# Side chains at a nanobody interface with an RNA methyltransferase

The target was ribosomal RNA large subunit methyltransferase H from Deferribacterales.

Target sequence: MLLKIIMASRLKEAEIKNLADRYVKMSSGFMPVEIVEDTGRKRKDLGKGLLVGMDPKGKKFSSEEFAEWLRKRVETYGDITFYIGEAEGLPEDVRSGASEFISLSDMTLAHRISLIVLAEQIYRALTIINGHPYHK

Starting nanobody, numbered sequentially along the chain: QVQLVETGGGLVQPGGSLKLSCAASGSISSSYVVGWYRQAPGKQRELVATMFTNGLILSEDSVKGRFTISRDNAKNTVYLQMNSLKPEDTAVYYCNAFDADDPGVQYWGQGTQVTVSS

All structures and effects described here were computed, and none was tested by experiment.

## CDR2 and the base of CDR3

Carrying T53→Q, the binder in the first trial was predicted to bind worse than the starting design, which remained the baseline. T53, in CDR2, had packed against target N130 and hydrogen bonded with it through both backbone and side-chain atoms. The glutamine variant could not be placed reliably on the target. Glutamine is also polar, but its longer reach probably did not suit such a close network.

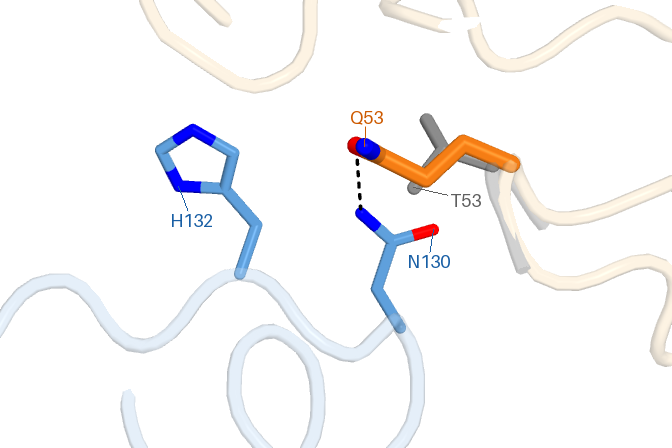
T53→Q beside target N130 and H132, with the old side chain in gray, the new one in orange and target residues in blue. Here and below, any dashes link polar atoms that lie close in one sampled model; the text follows the consensus of the predictions, so the two can differ.

Predicted engagement of the target by the L58→F + S59→F variant waned sharply. In CDR2, L58 had rested against target M1 and V74, while S59 had only grazed M1. No dependable complex emerged. The adjacent rings may have been too bulky here, although the trial did not separate their effects.

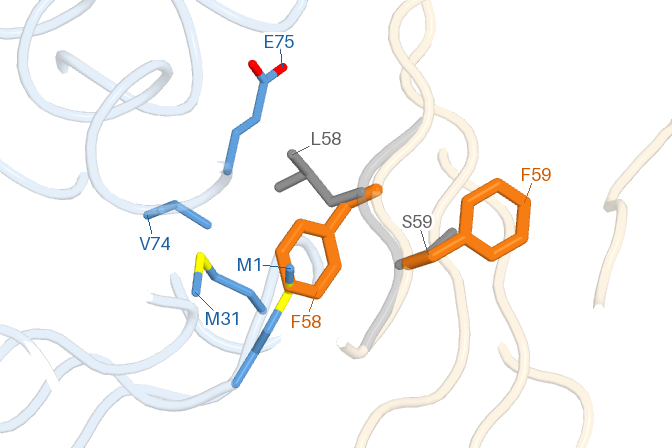
L58→F + S59→F laid onto the earlier design's pose, near target M1, M31, V74 and E75.

F98→S was worth a look, because it improved predicted binding, and it entered the baseline. F98, at the base of CDR3, had packed against target G29 and F30, whereas serine kept only G29. Elsewhere, binder E60 came close to the like-charged target D79. These contacts did not explain the gain, though removing a large ring may have eased crowding against the target helix.

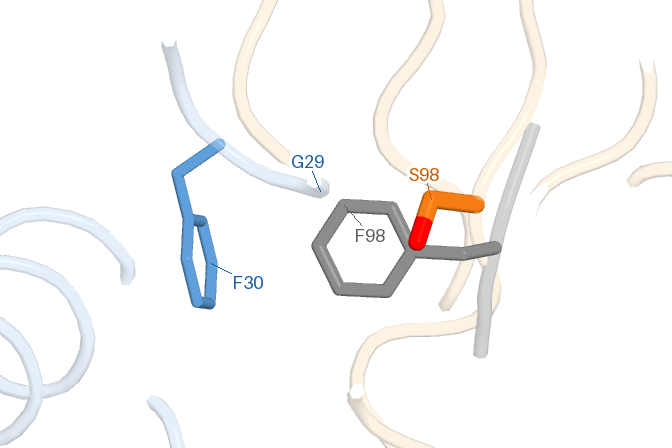
F98→S beside target G29 and F30.

The L56→G variant was expected to bind the target far worse than this new baseline. L56, in CDR2, had lain against target R71, and with glycine the binder's position became uncertain. Arginine has a hydrocarbon stem on which leucine can pack. Glycine offers no side chain and loosens the backbone, and either effect could have mattered.

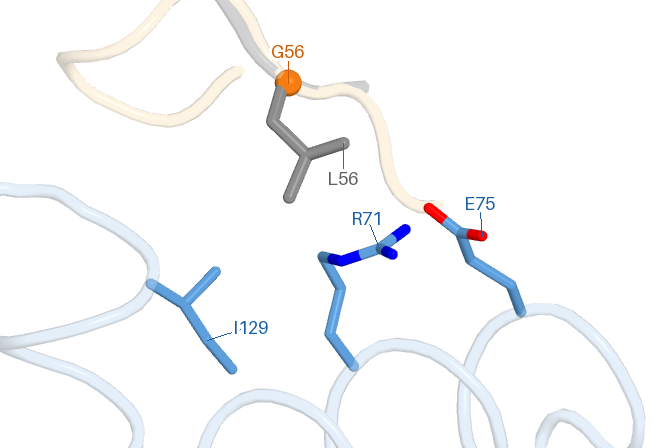
L56→G laid onto the earlier design's pose, near target R71, E75 and I129.

## The loops around target M26 and F30

T50→Q + D101→E greatly weakened predicted binding. T50 in CDR2 had made only glancing contact with target F30, and D101 in CDR3 had hydrogen bonded to target H132. The variant yielded no trustworthy binding geometry. Both swaps lengthened a side chain, so crowding near F30 and a displaced bond to H132 were both plausible causes.

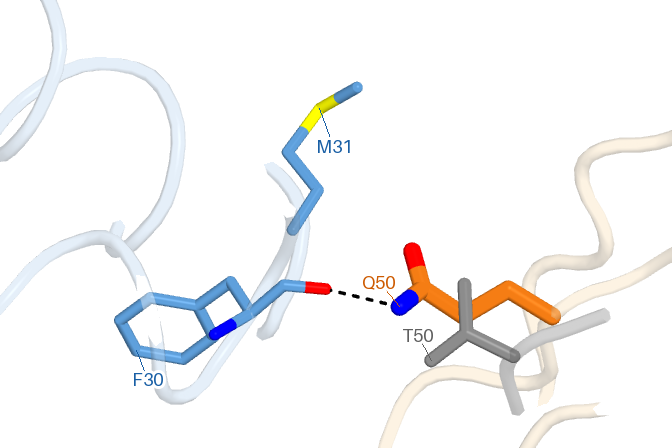
T50→Q beside target F30 and M31.

Carrying P103→K + G104→Q in CDR3, the binder was predicted to bind far worse than the baseline. P103 had packed against target M26 and Y123, while G104 had brushed target K25 and M26. The new residues could not be located with confidence. Proline presents a compact nonpolar ring and glycine permits tight turns, so long polar replacements may have disturbed both packing and loop shape.

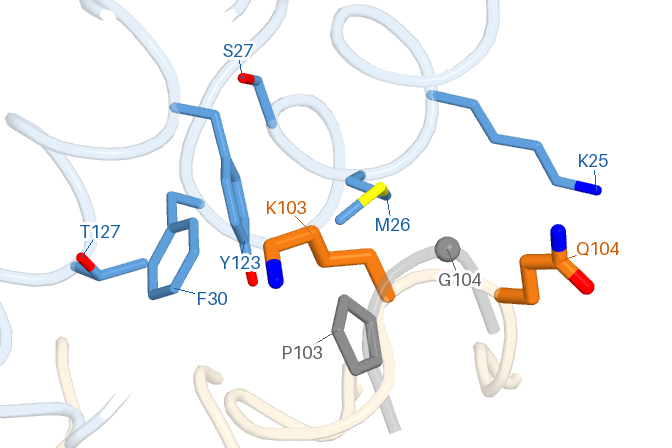
P103→K + G104→Q laid onto the earlier design's pose, near target K25, M26, F30 and Y123.

Modelled engagement of the target by the F52→W + D102→E variant intensified, and both swaps joined the baseline. In CDR2, F52 had packed against target F30, I129 and N130. Tryptophan kept these partners, reached target M31 and L126, and hydrogen bonded to the backbone of F30, although binder N54 stopped packing against N130. The indole ring offers a broader nonpolar face and an NH donor that phenylalanine lacks. CDR3 position 102 made no lasting target contact with either side chain, so tryptophan was the likelier contributor, but no trial isolated it.

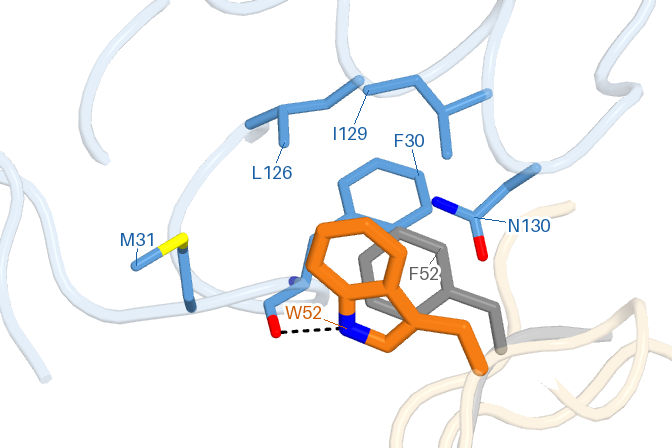
F52→W among target F30, M31, L126, I129 and N130.

V33→Q + G104→L deserved attention, because it severely impaired predicted binding. V33, in CDR1, had packed against target F30, and glutamine kept that contact while adding a hydrogen bond to the backbone of target G29. In CDR3, L104 packed against target R22, K25 and M26 and bonded to K25 through its backbone, where glycine had hardly touched. Binder N54 gained contacts with target N130, but binder L47 and W52 lost target M31, and T53 lost its bond to the N130 backbone. The new contacts may have come at the cost of shifting better ones.

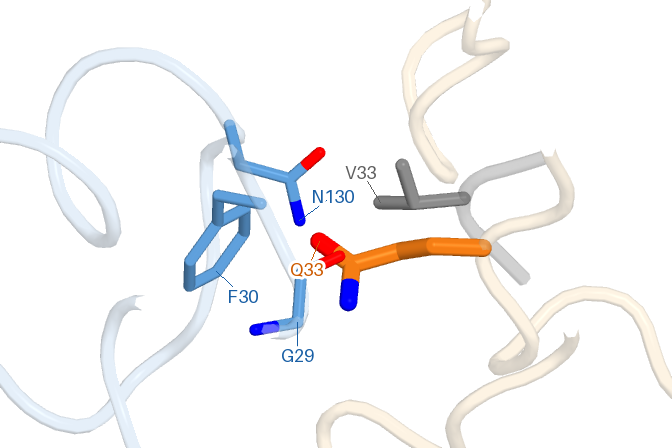
V33→Q beside target G29, F30 and N130.

## CDR1 and the flank of CDR2

The L56→P variant was expected to bind the target much worse. In this baseline, binder L56 had leaned on target R71 and E75, and with proline no convincing bound arrangement was found. Proline restricts the backbone and removes its NH. Taken with the glycine trial, this suggested that the position needed leucine's reach, its backbone preferences, or both.

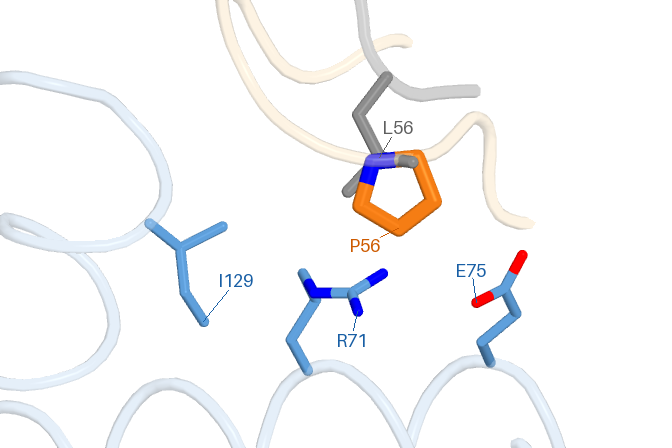
L56→P beside target R71, E75 and I129.

V33→A greatly weakened predicted binding, even though alanine still touched target F30. The framework contacts rearranged: binder Y37 traded packing against target P32 for a hydrogen bond to the target S28 backbone, and binder D61 formed a salt bridge with target K48 while nearing the like-charged D79. Binder L47 lost target M31, and N54 lost its bond to the target I129 backbone. Valine's branched side chain may have acted as a spacer that kept its neighbours aligned.

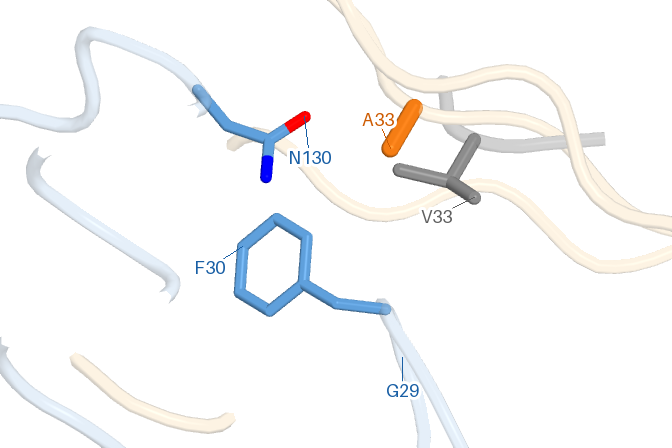
V33→A beside target G29, F30 and N130.

Carrying N54→F in CDR2, the binder was predicted to bind worse than the baseline. Asparagine had hydrogen bonded to the backbone of target I129, whereas phenylalanine packed against target N130 and G131. Farther away, binder Y37 lost target P32, binder K64 lost a bond to the target E75 backbone, and binder P103 lost target Y123. A small polar group apparently suited this stretch of target backbone better than a ring.

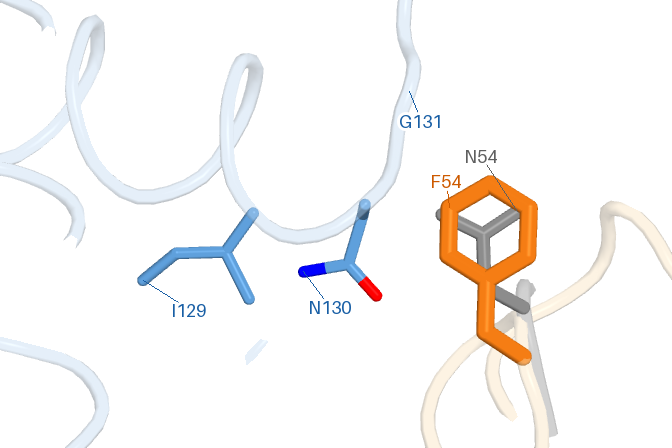
N54→F beside target I129, N130 and G131.

## The surfaces at target H132 and V74

Predicted engagement of the target by the A100→I variant strengthened, and the swap was carried forward. A100, in CDR3, had packed against target F30 and made a backbone hydrogen bond to target H132. Isoleucine preserved both and also packed against H132, while binder Q106 gained packing against target S28 and a bond to its backbone. The larger nonpolar side chain probably filled space that alanine had left open.

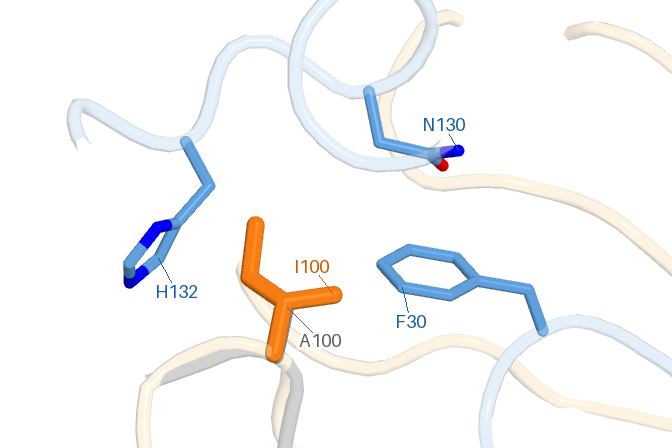
A100→I beside target F30, N130 and H132.

L58→Y was instructive, because it badly impaired predicted binding. This CDR2 leucine had nestled against target M1, V74 and E75, and the tyrosine variant had no well-defined position on the target. As a single swap, it supported what the earlier phenylalanine pair could only suggest, that the site had little room for an aromatic ring.

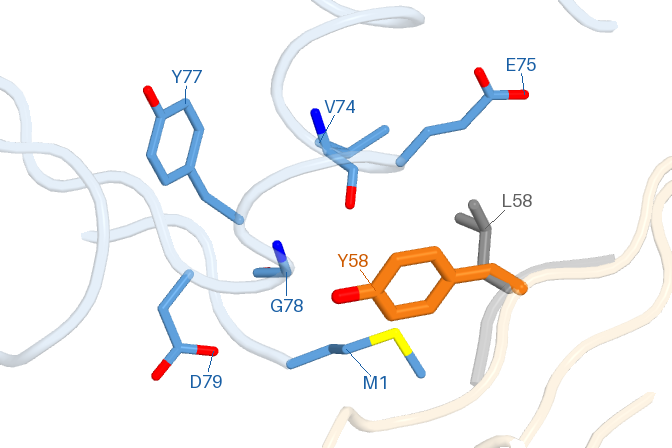
L58→Y laid onto the earlier design's pose, near target M1, V74, E75 and Y77.

The L58→V variant was expected to bind worse than the baseline, though by less than with tyrosine. Valine retained target M1 and V74 but no longer reached E75, and binder Q106 lost its bond to the target S28 backbone. Its aliphatic character seemed to suit the site, while its length fell short.

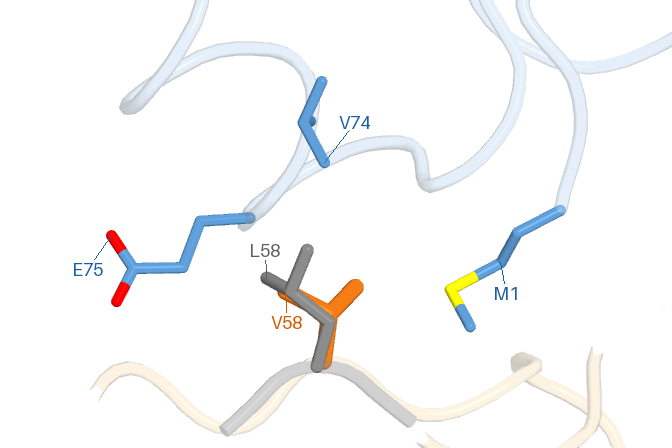
L58→V beside target M1, V74 and E75.

I100→L + P103→F in CDR3 sharply weakened predicted binding. Leucine kept isoleucine's contacts with target F30 and H132. Phenylalanine kept proline's contact with target M26 but lost Y123, and binder Q106 lost packing and a hydrogen bond with target S28. The loop may have changed shape without proline, although altered branching at position 100 could also have contributed.

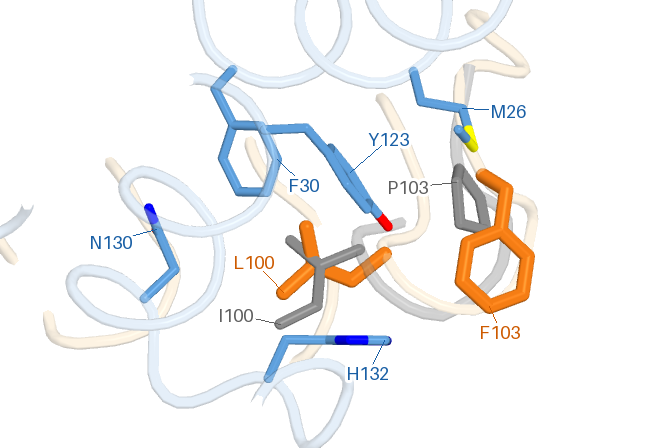
I100→L + P103→F among target M26, F30, Y123, N130 and H132.

## The interface as a whole

The best design carried F52→W + F98→S + A100→I + D102→E. It was predicted to bind far better than the starting nanobody, and its interface was modelled with confidence.

Final sequence: QVQLVETGGGLVQPGGSLKLSCAASGSISSSYVVGWYRQAPGKQRELVATMWTNGLILSEDSVKGRFTISRDNAKNTVYLQMNSLKPEDTAVYYCNASDIDEPGVQYWGQGTQVTVSS

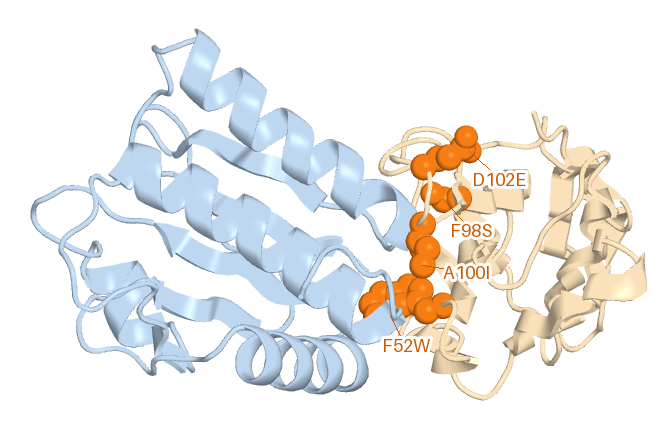
The whole final complex, with the target in pale blue, the binder in pale orange and side chains that differ from the start as orange spheres.

The predictions favored a binder that surrounded target F30 with well-fitted nonpolar side chains: valine at 33, tryptophan at 52 and isoleucine at 100, with a small serine at 98 against target G29. They favored short polar residues at binder positions 53 and 54 for hydrogen bonds to target N130 and I129, and leucines at 56 and 58 along the surface formed by target M1, V74 and E75. The best design also kept P103 against target M26 and Y123, Q106 against target S28, and framework Y37 and L47 against target P32.

The predictions disfavored aromatic rings at binder positions 54 and 58, shorter side chains at 33 and 58, glutamine at 53, and glycine or proline at 56. Replacing P103 or G104 also fared poorly, though only paired swaps tested this. Added contacts tended to be favored when the surrounding packing and hydrogen bonds largely survived.